# Mutating a minibinder against a DUF7730 domain-containing protein

The target is a DUF7730 domain-containing protein from *Friedmanniomyces endolithicus*.

Target sequence: MAVDNDISFDDLPPEIRNEIYSLTLCSDTPAKIDAERRLTKGLPRRPRVHVRSRMDMIPHLNATLLRISHRVYAEAAPILYGANAFSFASESTLHTFLKMIGDSREHVRRVEIMYIGDSSVLRSALHLLKQAKQLESFECQPSMLRRLALKKNQVKALLPWLKTLQKGAQGVAGRKGALEIFTSAEPSSTAGGPGPGWDRHCAEHERLHAEVMALLRQGLGS

Starting minibinder sequence: GVFDVDLKKIVEEGDVEALYKAYKKFAKEMGLDPNSYAAIEQFADQMEAKQGVFTMEELDAITRDLIKAEDDGVKDPFKAFVKAIKKVKKKRAQ

The predicted pose of the binder on its target:
């Protein structure tokens, strides 16, 4: 028989609990979300997504802490989801993550996405992301700009979500506009530093960025 | 690193095995799924950025071919990439 006669986490003053959340749940690096996670009880079974796996992606996070009580989870969720950037391999991973976190979607502020392949799944993921009313950035990989310029159906998939962001920004002081939220990462050189074509590569990135933004403005400003 | 290898020469010589080896190493170093179109597109981008393997016009053509292969359900992005490169090389020879 295990007897716990020590001070429990719930017995700590709220100020101390919040300090622990801030120290343990916040990371300077984006949290990478595993697409193979199984959904928790009562949700679609494939790909696998469950709460325990989310918590394991932040190295100092103690998943046991988040299961202590409803109060602990309610206090921790805004910090976990609001203070970190979340990195997704694809729109499918983003969609699964947003389904899994439910009402906590409202706390999400920073999303990075490596690739967008399926416009239909993207629309579904972005529909859920509309609930992230404090979203600050949605960042794509630079190579995706060429795809967006060449495959206009993906641009069309972004428009309903961006229109919602525009409506939500009206009259809200300090809130970013839709086209400040949708951004591209800076081009990066891999190991060994920039190659002989780096300046041309960066200039092309700027050109593609401008082209994609023009397509988005056209779709938004009609 | 991957870009210590002369990828421009590998492409010119049609050395598919050497290209595949370089690609797999790239995907591993970047933490990307080598069976994804995302990985192959990033590789093509960096081949241009690091070694000028492709012109921007050629990179557009390769990207269009990869988009079509993906839309058509082609399961092997590297094979689609090799096919796209062969088309670029044929056009260079004209």
């Amino acid at each position: 028989m295990a007897v716990d006669n020590d001070i429990s986490f719930d017995d700590l003053p709220p100020e101390i609990r919040n300090e622990i959340y801030s120290l343990t749940l916040c990371s300077d690096t984006p949290a990478k979300i595993d697409a193979e996670r199984r959904l928790t009880k009562g949700l679609p079974r494939r790909p696998r997504v469950h709460v325990r796996s989310r918590m394991d992606m932040i190295p100092h996070l103690n998943a046991t802490l988040l299961r202590i009580s409803h109060r602990v989870y309610a206090e921790a969720a805004p910090i976990l989801y609001g203070a970190n950037a979340f990195s997704f391999a694809s729109e499918s991973t983003l969609h699964t993550f947003l389904k899994m976190i439910g009402d906590s979607r409202e706390h999400v502020r920073r999303v990075e996405i490596m690739y967008i392949g399926d416009s239909s799944v993207l629309r579904s993921a972005l529909h859920l992301l509309k609930q992230a009313k404090q979203l600050e950035s949605f960042e794509c990989q630079p190579s995706m700009l060429r795809r967006l310029a060449l495959k206009k159906n993906q641009v069309k998939a972004l428009l309903p979500w961006l229109k919602t962001l525009q409506k939500g920004a009206q009259g809200v002081a300090g809130r970013k506009g839709a086209l400040e939220i949708f951004t591209s990462a800076e081009p990066s050189s891999t190991a060994g530093g920039p190659g002989p074509g780096w300046d041309r590569h960066c200039a092309e990135h700027e050109r593609l960025h401008a082209e994609v933004m023009a397509l988005l403005r056209q779709g938004l400003g009609s | 690193g991957v870009f210590d290898v002369d990828l421009k020469k590998i492409v010119e010589e049609g050395d598919v095995e050497a290209l595949y080896k370089a690609y797999k190493k790239f995907a591993k170093e970047m933490g990307l799924d080598p069976n994804s179109y995302a990985a192959i597109e990033q590789f093509a981008d960096q081949m241009e950025a690091k070694q000028g393997v492709f012109t921007m016009e050629e990179l557009d053509a390769i990207t269009r071919d990869l988009i079509k292969a993906e839309d058509d359900g082609v399961k092997d992005p590297f094979k689609a990439f090799v096919k796209a490169i062969k088309k670029v090389k044929k056009k260079r020879a004209q």

All structures and binding effects described here are predicted by computation, and none is measured in a laboratory.

## Lys50→Tyr

Lys50→Tyr, in the binder's third helix, ranks about level with the starting design, which remains the running best. Lysine lies against the target's loop residue Thr190 and hydrogen-bonds to the backbone there and at Gly193. Tyrosine loses the Gly193 bond but adds another to Thr190 and touches Pro194 and Gly195, so the gains and losses may cancel.

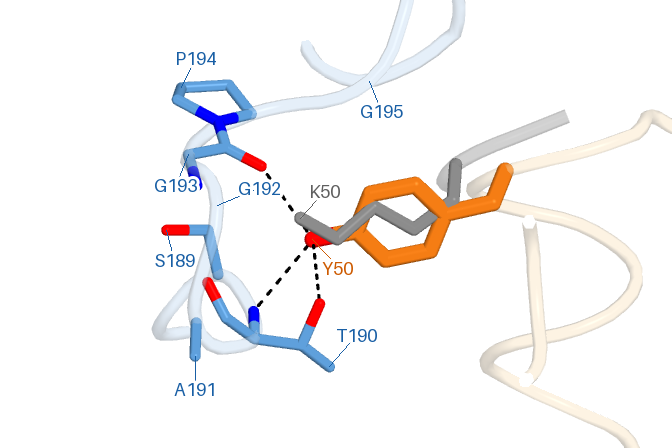
Lys50→Tyr beside the target's Ser189–Gly195 loop, with the old side chain in gray, the new one in orange and target residues in blue. In every panel, a dashed line is a polar contact in that particular model; the text follows the consensus of the predictions, so the two can differ.

## Ile67→Val/Glu70→Asp

The variant Ile67→Val/Glu70→Asp is predicted to bind far more weakly and is discarded. Each mutation shortens a side chain in the binder's fourth helix by one carbon. Valine keeps isoleucine's contact with target Lys151 but loses Arg147. Aspartate retains the salt bridge to Arg147 and adds one to Lys151, yet lacks glutamate's hydrogen bond to Tyr115. Reach may matter here as well as charge, although this variant cannot separate the two mutations.

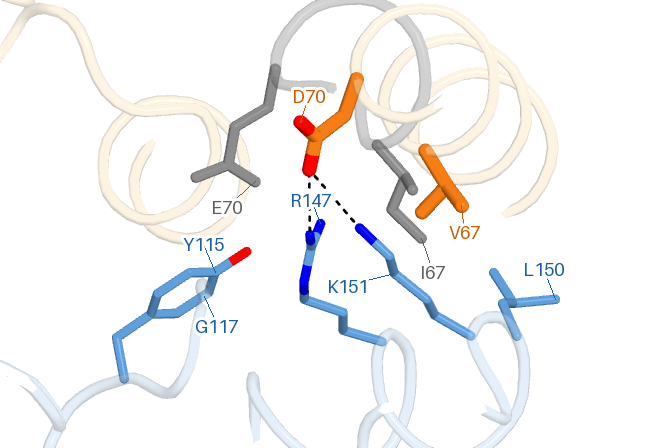
Ile67→Val/Glu70→Asp with target Tyr115, Arg147, Leu150 and Lys151.

## Gln42→Asn

Gln42→Asn leaves predicted affinity essentially unchanged and is not adopted. Glutamine, in the third helix, only grazes the target's Met114, Gln141 and Ser143, and the shorter asparagine still brushes Met114 and Ser143. Such faint contacts probably leave little to lose.

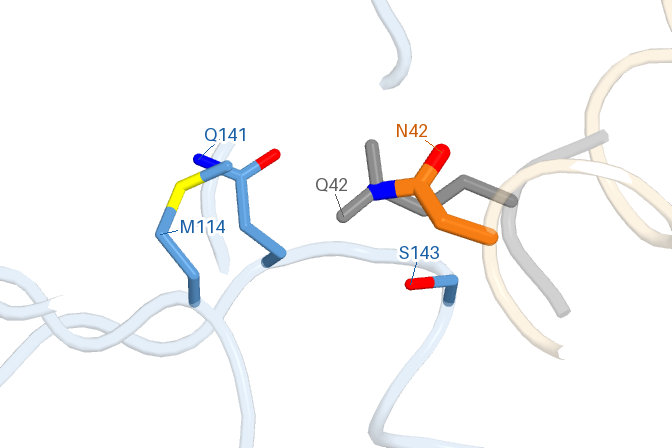
Gln42→Asn near target Met114, Gln141 and Ser143.

## Thr63→Ser/Glu70→Gln

Combining Thr63→Ser/Glu70→Gln in the fourth helix gives a variant that ranks worse than the running best. Without threonine's methyl group, residue 63 still meets target Arg146 but no longer Leu150. Neutral glutamine replaces the salt bridge to Arg147 with a hydrogen bond and loses the bond to Tyr115. The binder's Lys50 also stops resting against Thr190. Either mutation, or both, could be responsible.

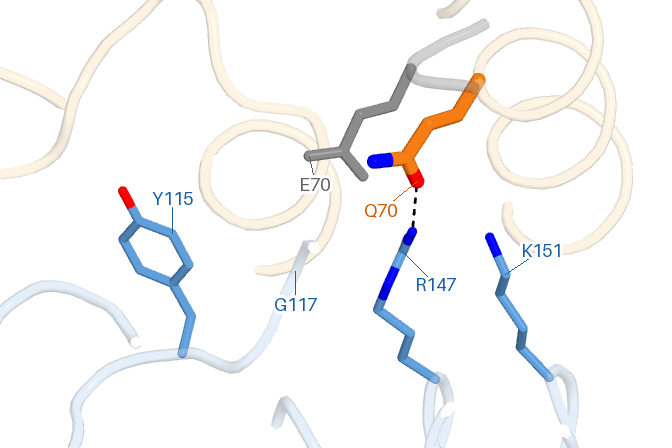
The Glu70→Gln mutation of this pair, with target Tyr115, Arg147 and Lys151.

## Asp45→Thr

With Asp45→Thr, the design is neither superior nor inferior by the score, and the running best stands. Both side chains make only glancing contact from the third helix with target Ser143 and His201. A hydrogen bond from the binder's Glu48 to His201 also disappears, which suggests that neither this bond nor the charge at 45 is essential.

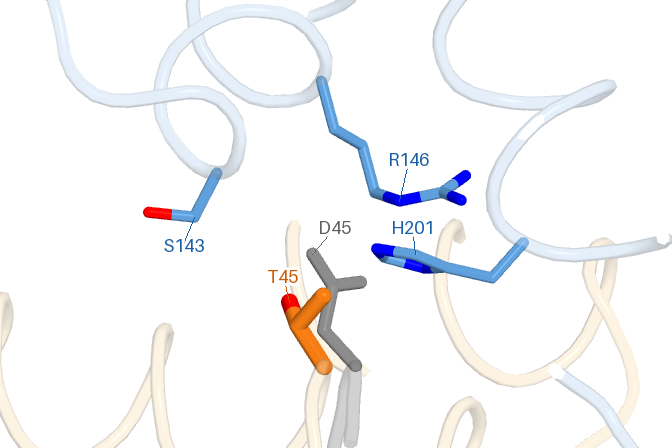
Asp45→Thr near target Ser143, Arg146 and His201.

## Ile67→Val

On its own, Ile67→Val is predicted to diminish binding and is set aside. Valine touches both target Arg147 and Lys151, as isoleucine does, and new backbone hydrogen bonds even link binder Gly31 to Lys32 and binder Ala49 to Gly197. The contacts therefore do not explain the loss, though the smaller side chain may fit less snugly. The earlier double mutation fares worse still, implying that Glu70→Asp adds a penalty in that setting.

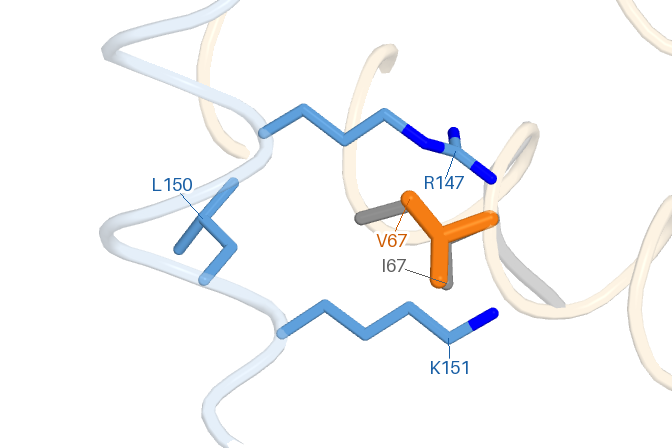
Ile67→Val with target Arg147, Leu150 and Lys151.

## Asp71→Asn

Predicted affinity is lower with Asp71→Asn, so aspartate stays. From the fourth helix, it forms a salt bridge with the target's Lys151, whereas asparagine hardly meets that lysine. Because the two side chains are nearly the same size and shape, the missing negative charge is the likely cause.

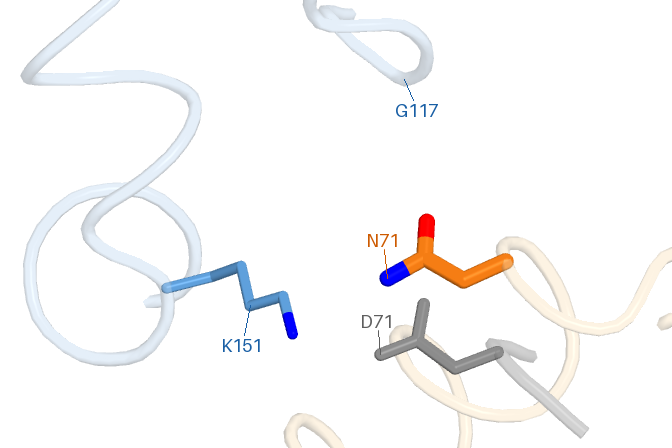
Asp71→Asn with target Gly117 and Lys151.

## Thr63→Met

Thr63→Met is inferior by the score and is not kept. Although larger than threonine, methionine retains only the contact with target Arg146 and loses Leu150. The binder's Lys50 again loses its packing against Thr190. Serine shows the same losses in the earlier pair, so threonine's compact, branched shape may suit this site better than either a smaller or a longer side chain.

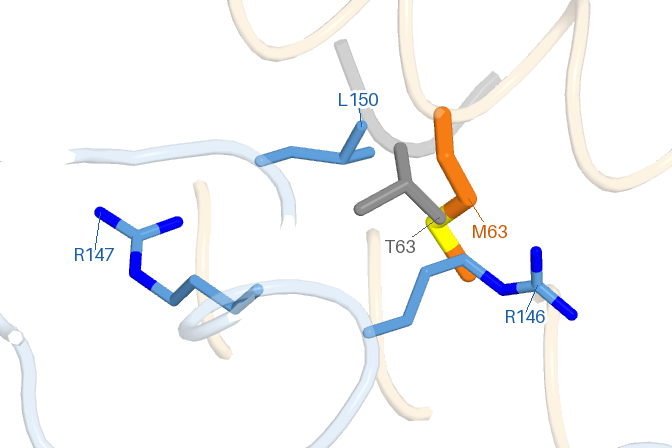
Thr63→Met with target Arg146, Arg147 and Leu150.

## Gly1→Met

Gly1→Met makes no appreciable difference to the ranking, and glycine is retained. The binder's first residue originally has no persistent contact with the target, while methionine forms backbone-to-backbone hydrogen bonds with Thr190, Ala191 and Gly192. Bonds between a chain end and a loop may be too fleeting to contribute much.

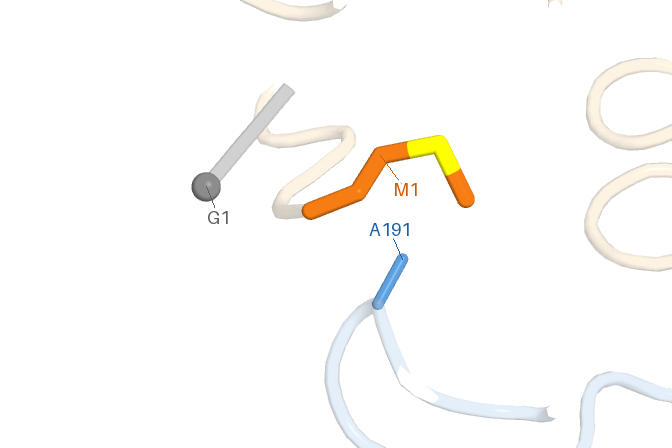
Gly1→Met near target Ala191, with the old binder superimposed on the new pose.

## Asp60→Gly

The Asp60→Gly variant is predicted to bind more weakly and is dropped. Aspartate, in the fourth helix, forms a salt bridge with target Arg146 but also lies near the like-charged Glu204. Glycine removes both interactions and only skims Arg146 and Leu150. The binder's Asp45 pairs with Arg146 instead, apparently without making up the difference. The original bridge may be the more useful one, and glycine may also loosen the helix.

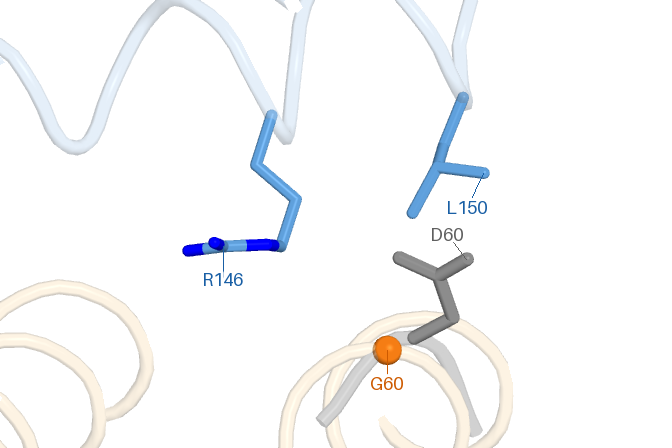
Asp60→Gly with target Arg146 and Leu150.

## Lys50→Glu

Lys50→Glu ranks much the same as the running best and does not replace it. The binder's pose shifts, and lysine's hydrogen bonds to the target backbone at Thr190 and Gly193 give way to faint contacts with Gly192, Gly195 and Pro196. With lysine, tyrosine and glutamate all ranking alike, this glycine-rich loop appears to tolerate very different partners at position 50.

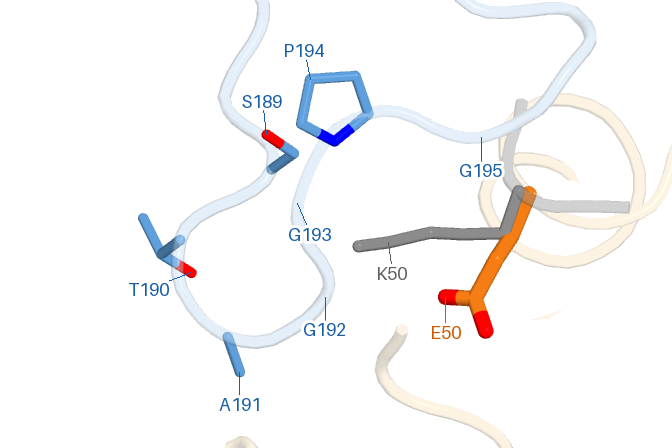
Lys50→Glu beside the target loop from Ser189 to Gly195.

## Met30→Gln/Ala49→Ile

Met30→Gln/Ala49→Ile is predicted to bind more tightly and becomes the running best. In the second helix, glutamine keeps only a trace of methionine's contact with target Thr190. In the third, isoleucine preserves alanine's contacts with Trp198 and His201 and also reaches Pro194, while its backbone hydrogen-bonds to those of Gly195 and Gly197.

Nearby, the binder's Gln46 gains a hydrogen bond to the Thr190 backbone, Glu48 settles against Gly197, and Lys50 bonds to Ser189. A larger nonpolar side chain among these rings could help seat the target loop, but neither mutation is tested alone, so the gain belongs to the pair.

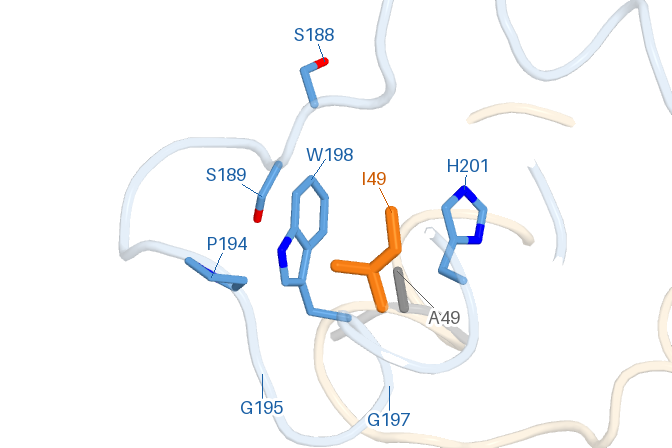
The Ala49→Ile mutation of this pair, with target Pro194, Gly195, Gly197, Trp198 and His201.

## Ala38→Gly

Adding Ala38→Gly gives a variant that ranks better and is carried forward as the running best. Alanine, in the third helix, rests against the target's Tyr115, whereas glycine scarcely touches it. The contacts do not account for the improvement, though removing the methyl group may give the tyrosine ring more room.

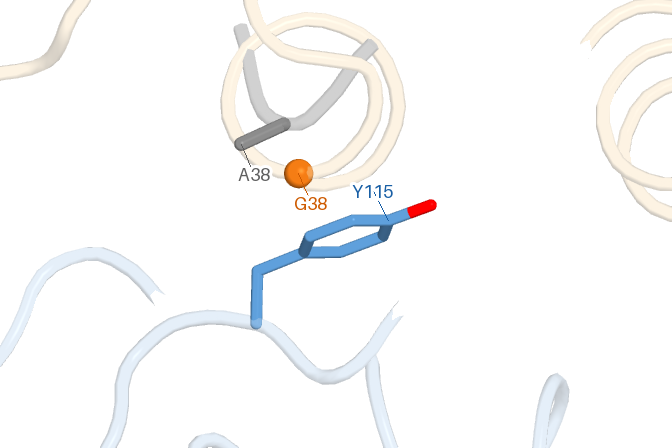
Ala38→Gly beside target Tyr115.

## Asp71→Tyr

Asp71→Tyr is predicted to diminish binding relative to the running best and is rejected. The salt bridge to target Lys151 vanishes, and the aromatic ring finds no lasting contact in its place. Asparagine and tyrosine differ greatly in size but both lack a charge, strengthening the inference that this position needs an acid.

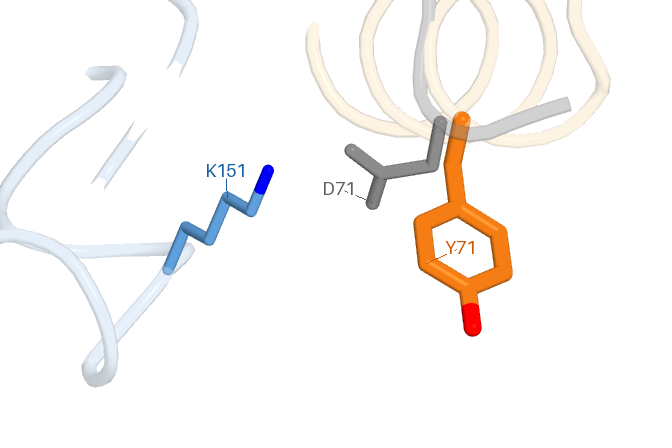
Asp71→Tyr near target Lys151.

## Ile49→Lys

Ile49→Lys is far inferior by the score, so isoleucine remains. Lysine still touches target Trp198 and His201 and hydrogen-bonds to the Ser188 backbone, but the Pro194 contact and the backbone bonds to Gly195 and Gly197 are gone. The binder's Gln46 also loses its bonds to the backbone of Ser188 and Thr190.

Elsewhere, binder Asp45 trades contact with His201 for Ser143, and Gly31 gains a backbone bond to target Lys32. A flexible, charged side chain seems poorly suited to the largely nonpolar site at 49, and it may unsettle the adjoining loop.

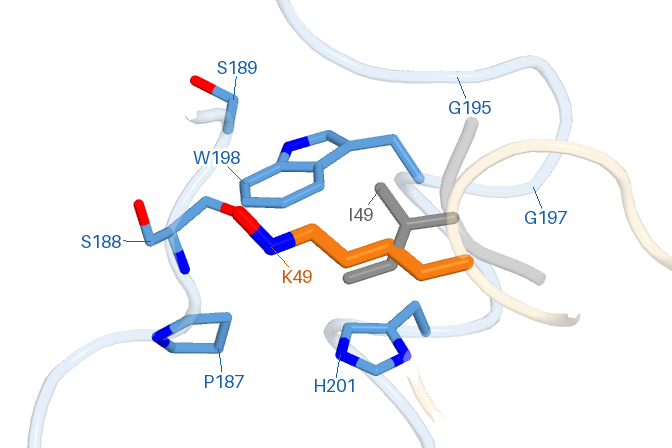
Ile49→Lys with target Ser188, Gly195, Gly197, Trp198 and His201.

## Glu41→Phe

Glu41→Phe is predicted to boost binding and becomes the running best. Glutamate, in the third helix, forms a salt bridge with target Arg147, while phenylalanine lies against both Arg147 and Tyr115. An aromatic ring can pair favorably with tyrosine and with arginine's flat, charged end, which plausibly outweighs the lost bridge.

The binder also gains contacts from Gln42 to Gln141 and from Asp45 to Ser143, and loses the one from Glu48 to Gly197. The backbone bond from binder Gly31 to Lys32 returns, but it occurs in worse-ranked variants too and is unlikely to explain the gain.

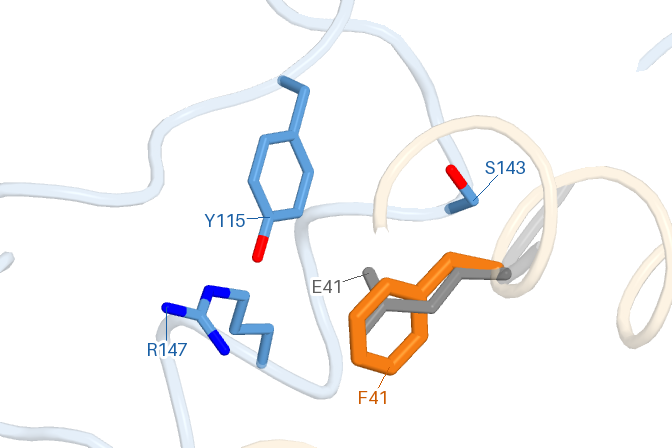
Glu41→Phe with target Tyr115, Ser143 and Arg147.

## The resulting design

The best design overall carries Met30→Gln/Ala38→Gly/Glu41→Phe/Ala49→Ile. It ranks far better than the starting design, and its interface is predicted with confidence.

Final sequence: GVFDVDLKKIVEEGDVEALYKAYKKFAKEQGLDPNSYGAIFQFADQMEIKQGVFTMEELDAITRDLIKAEDDGVKDPFKAFVKAIKKVKKKRAQ

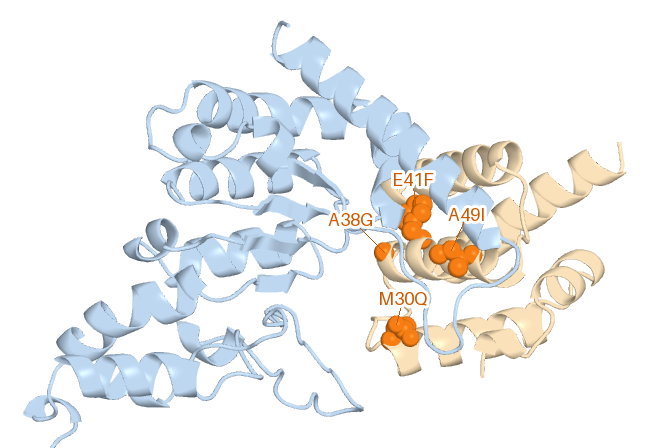
The whole final complex, with the target in pale blue, the binder in pale orange and side chains that differ from the start as orange spheres.

## What this target wants from a binder

Along the binder's third helix, the predictions favor nonpolar side chains at two sites. An aromatic ring at 41 meets target Tyr115 and Arg147, with glycine preferred to alanine nearby at 38. Isoleucine at 49, introduced together with Gln30, fits against Pro194, Trp198 and His201, while binder Gln46 and Lys50 hydrogen-bond to the adjoining loop.

Along the fourth helix, the predictions favor acids facing the target's basic residues: Asp60 for Arg146, Asp71 for Lys151, and probably Glu70 for Arg147, where its length also allows a bond to Tyr115. Between these acids, the branched Thr63 and Ile67 fit against target Leu150 and the neighboring basic side chains.

Binder positions 1, 42, 45 and 50 tolerate the substitutions tried, and extra hydrogen bonds alone do not ensure higher predicted affinity. The changes to avoid are lysine at 49, loss of the acid at 60 or 71, methionine at 63, and shortening Ile67, especially together with Glu70.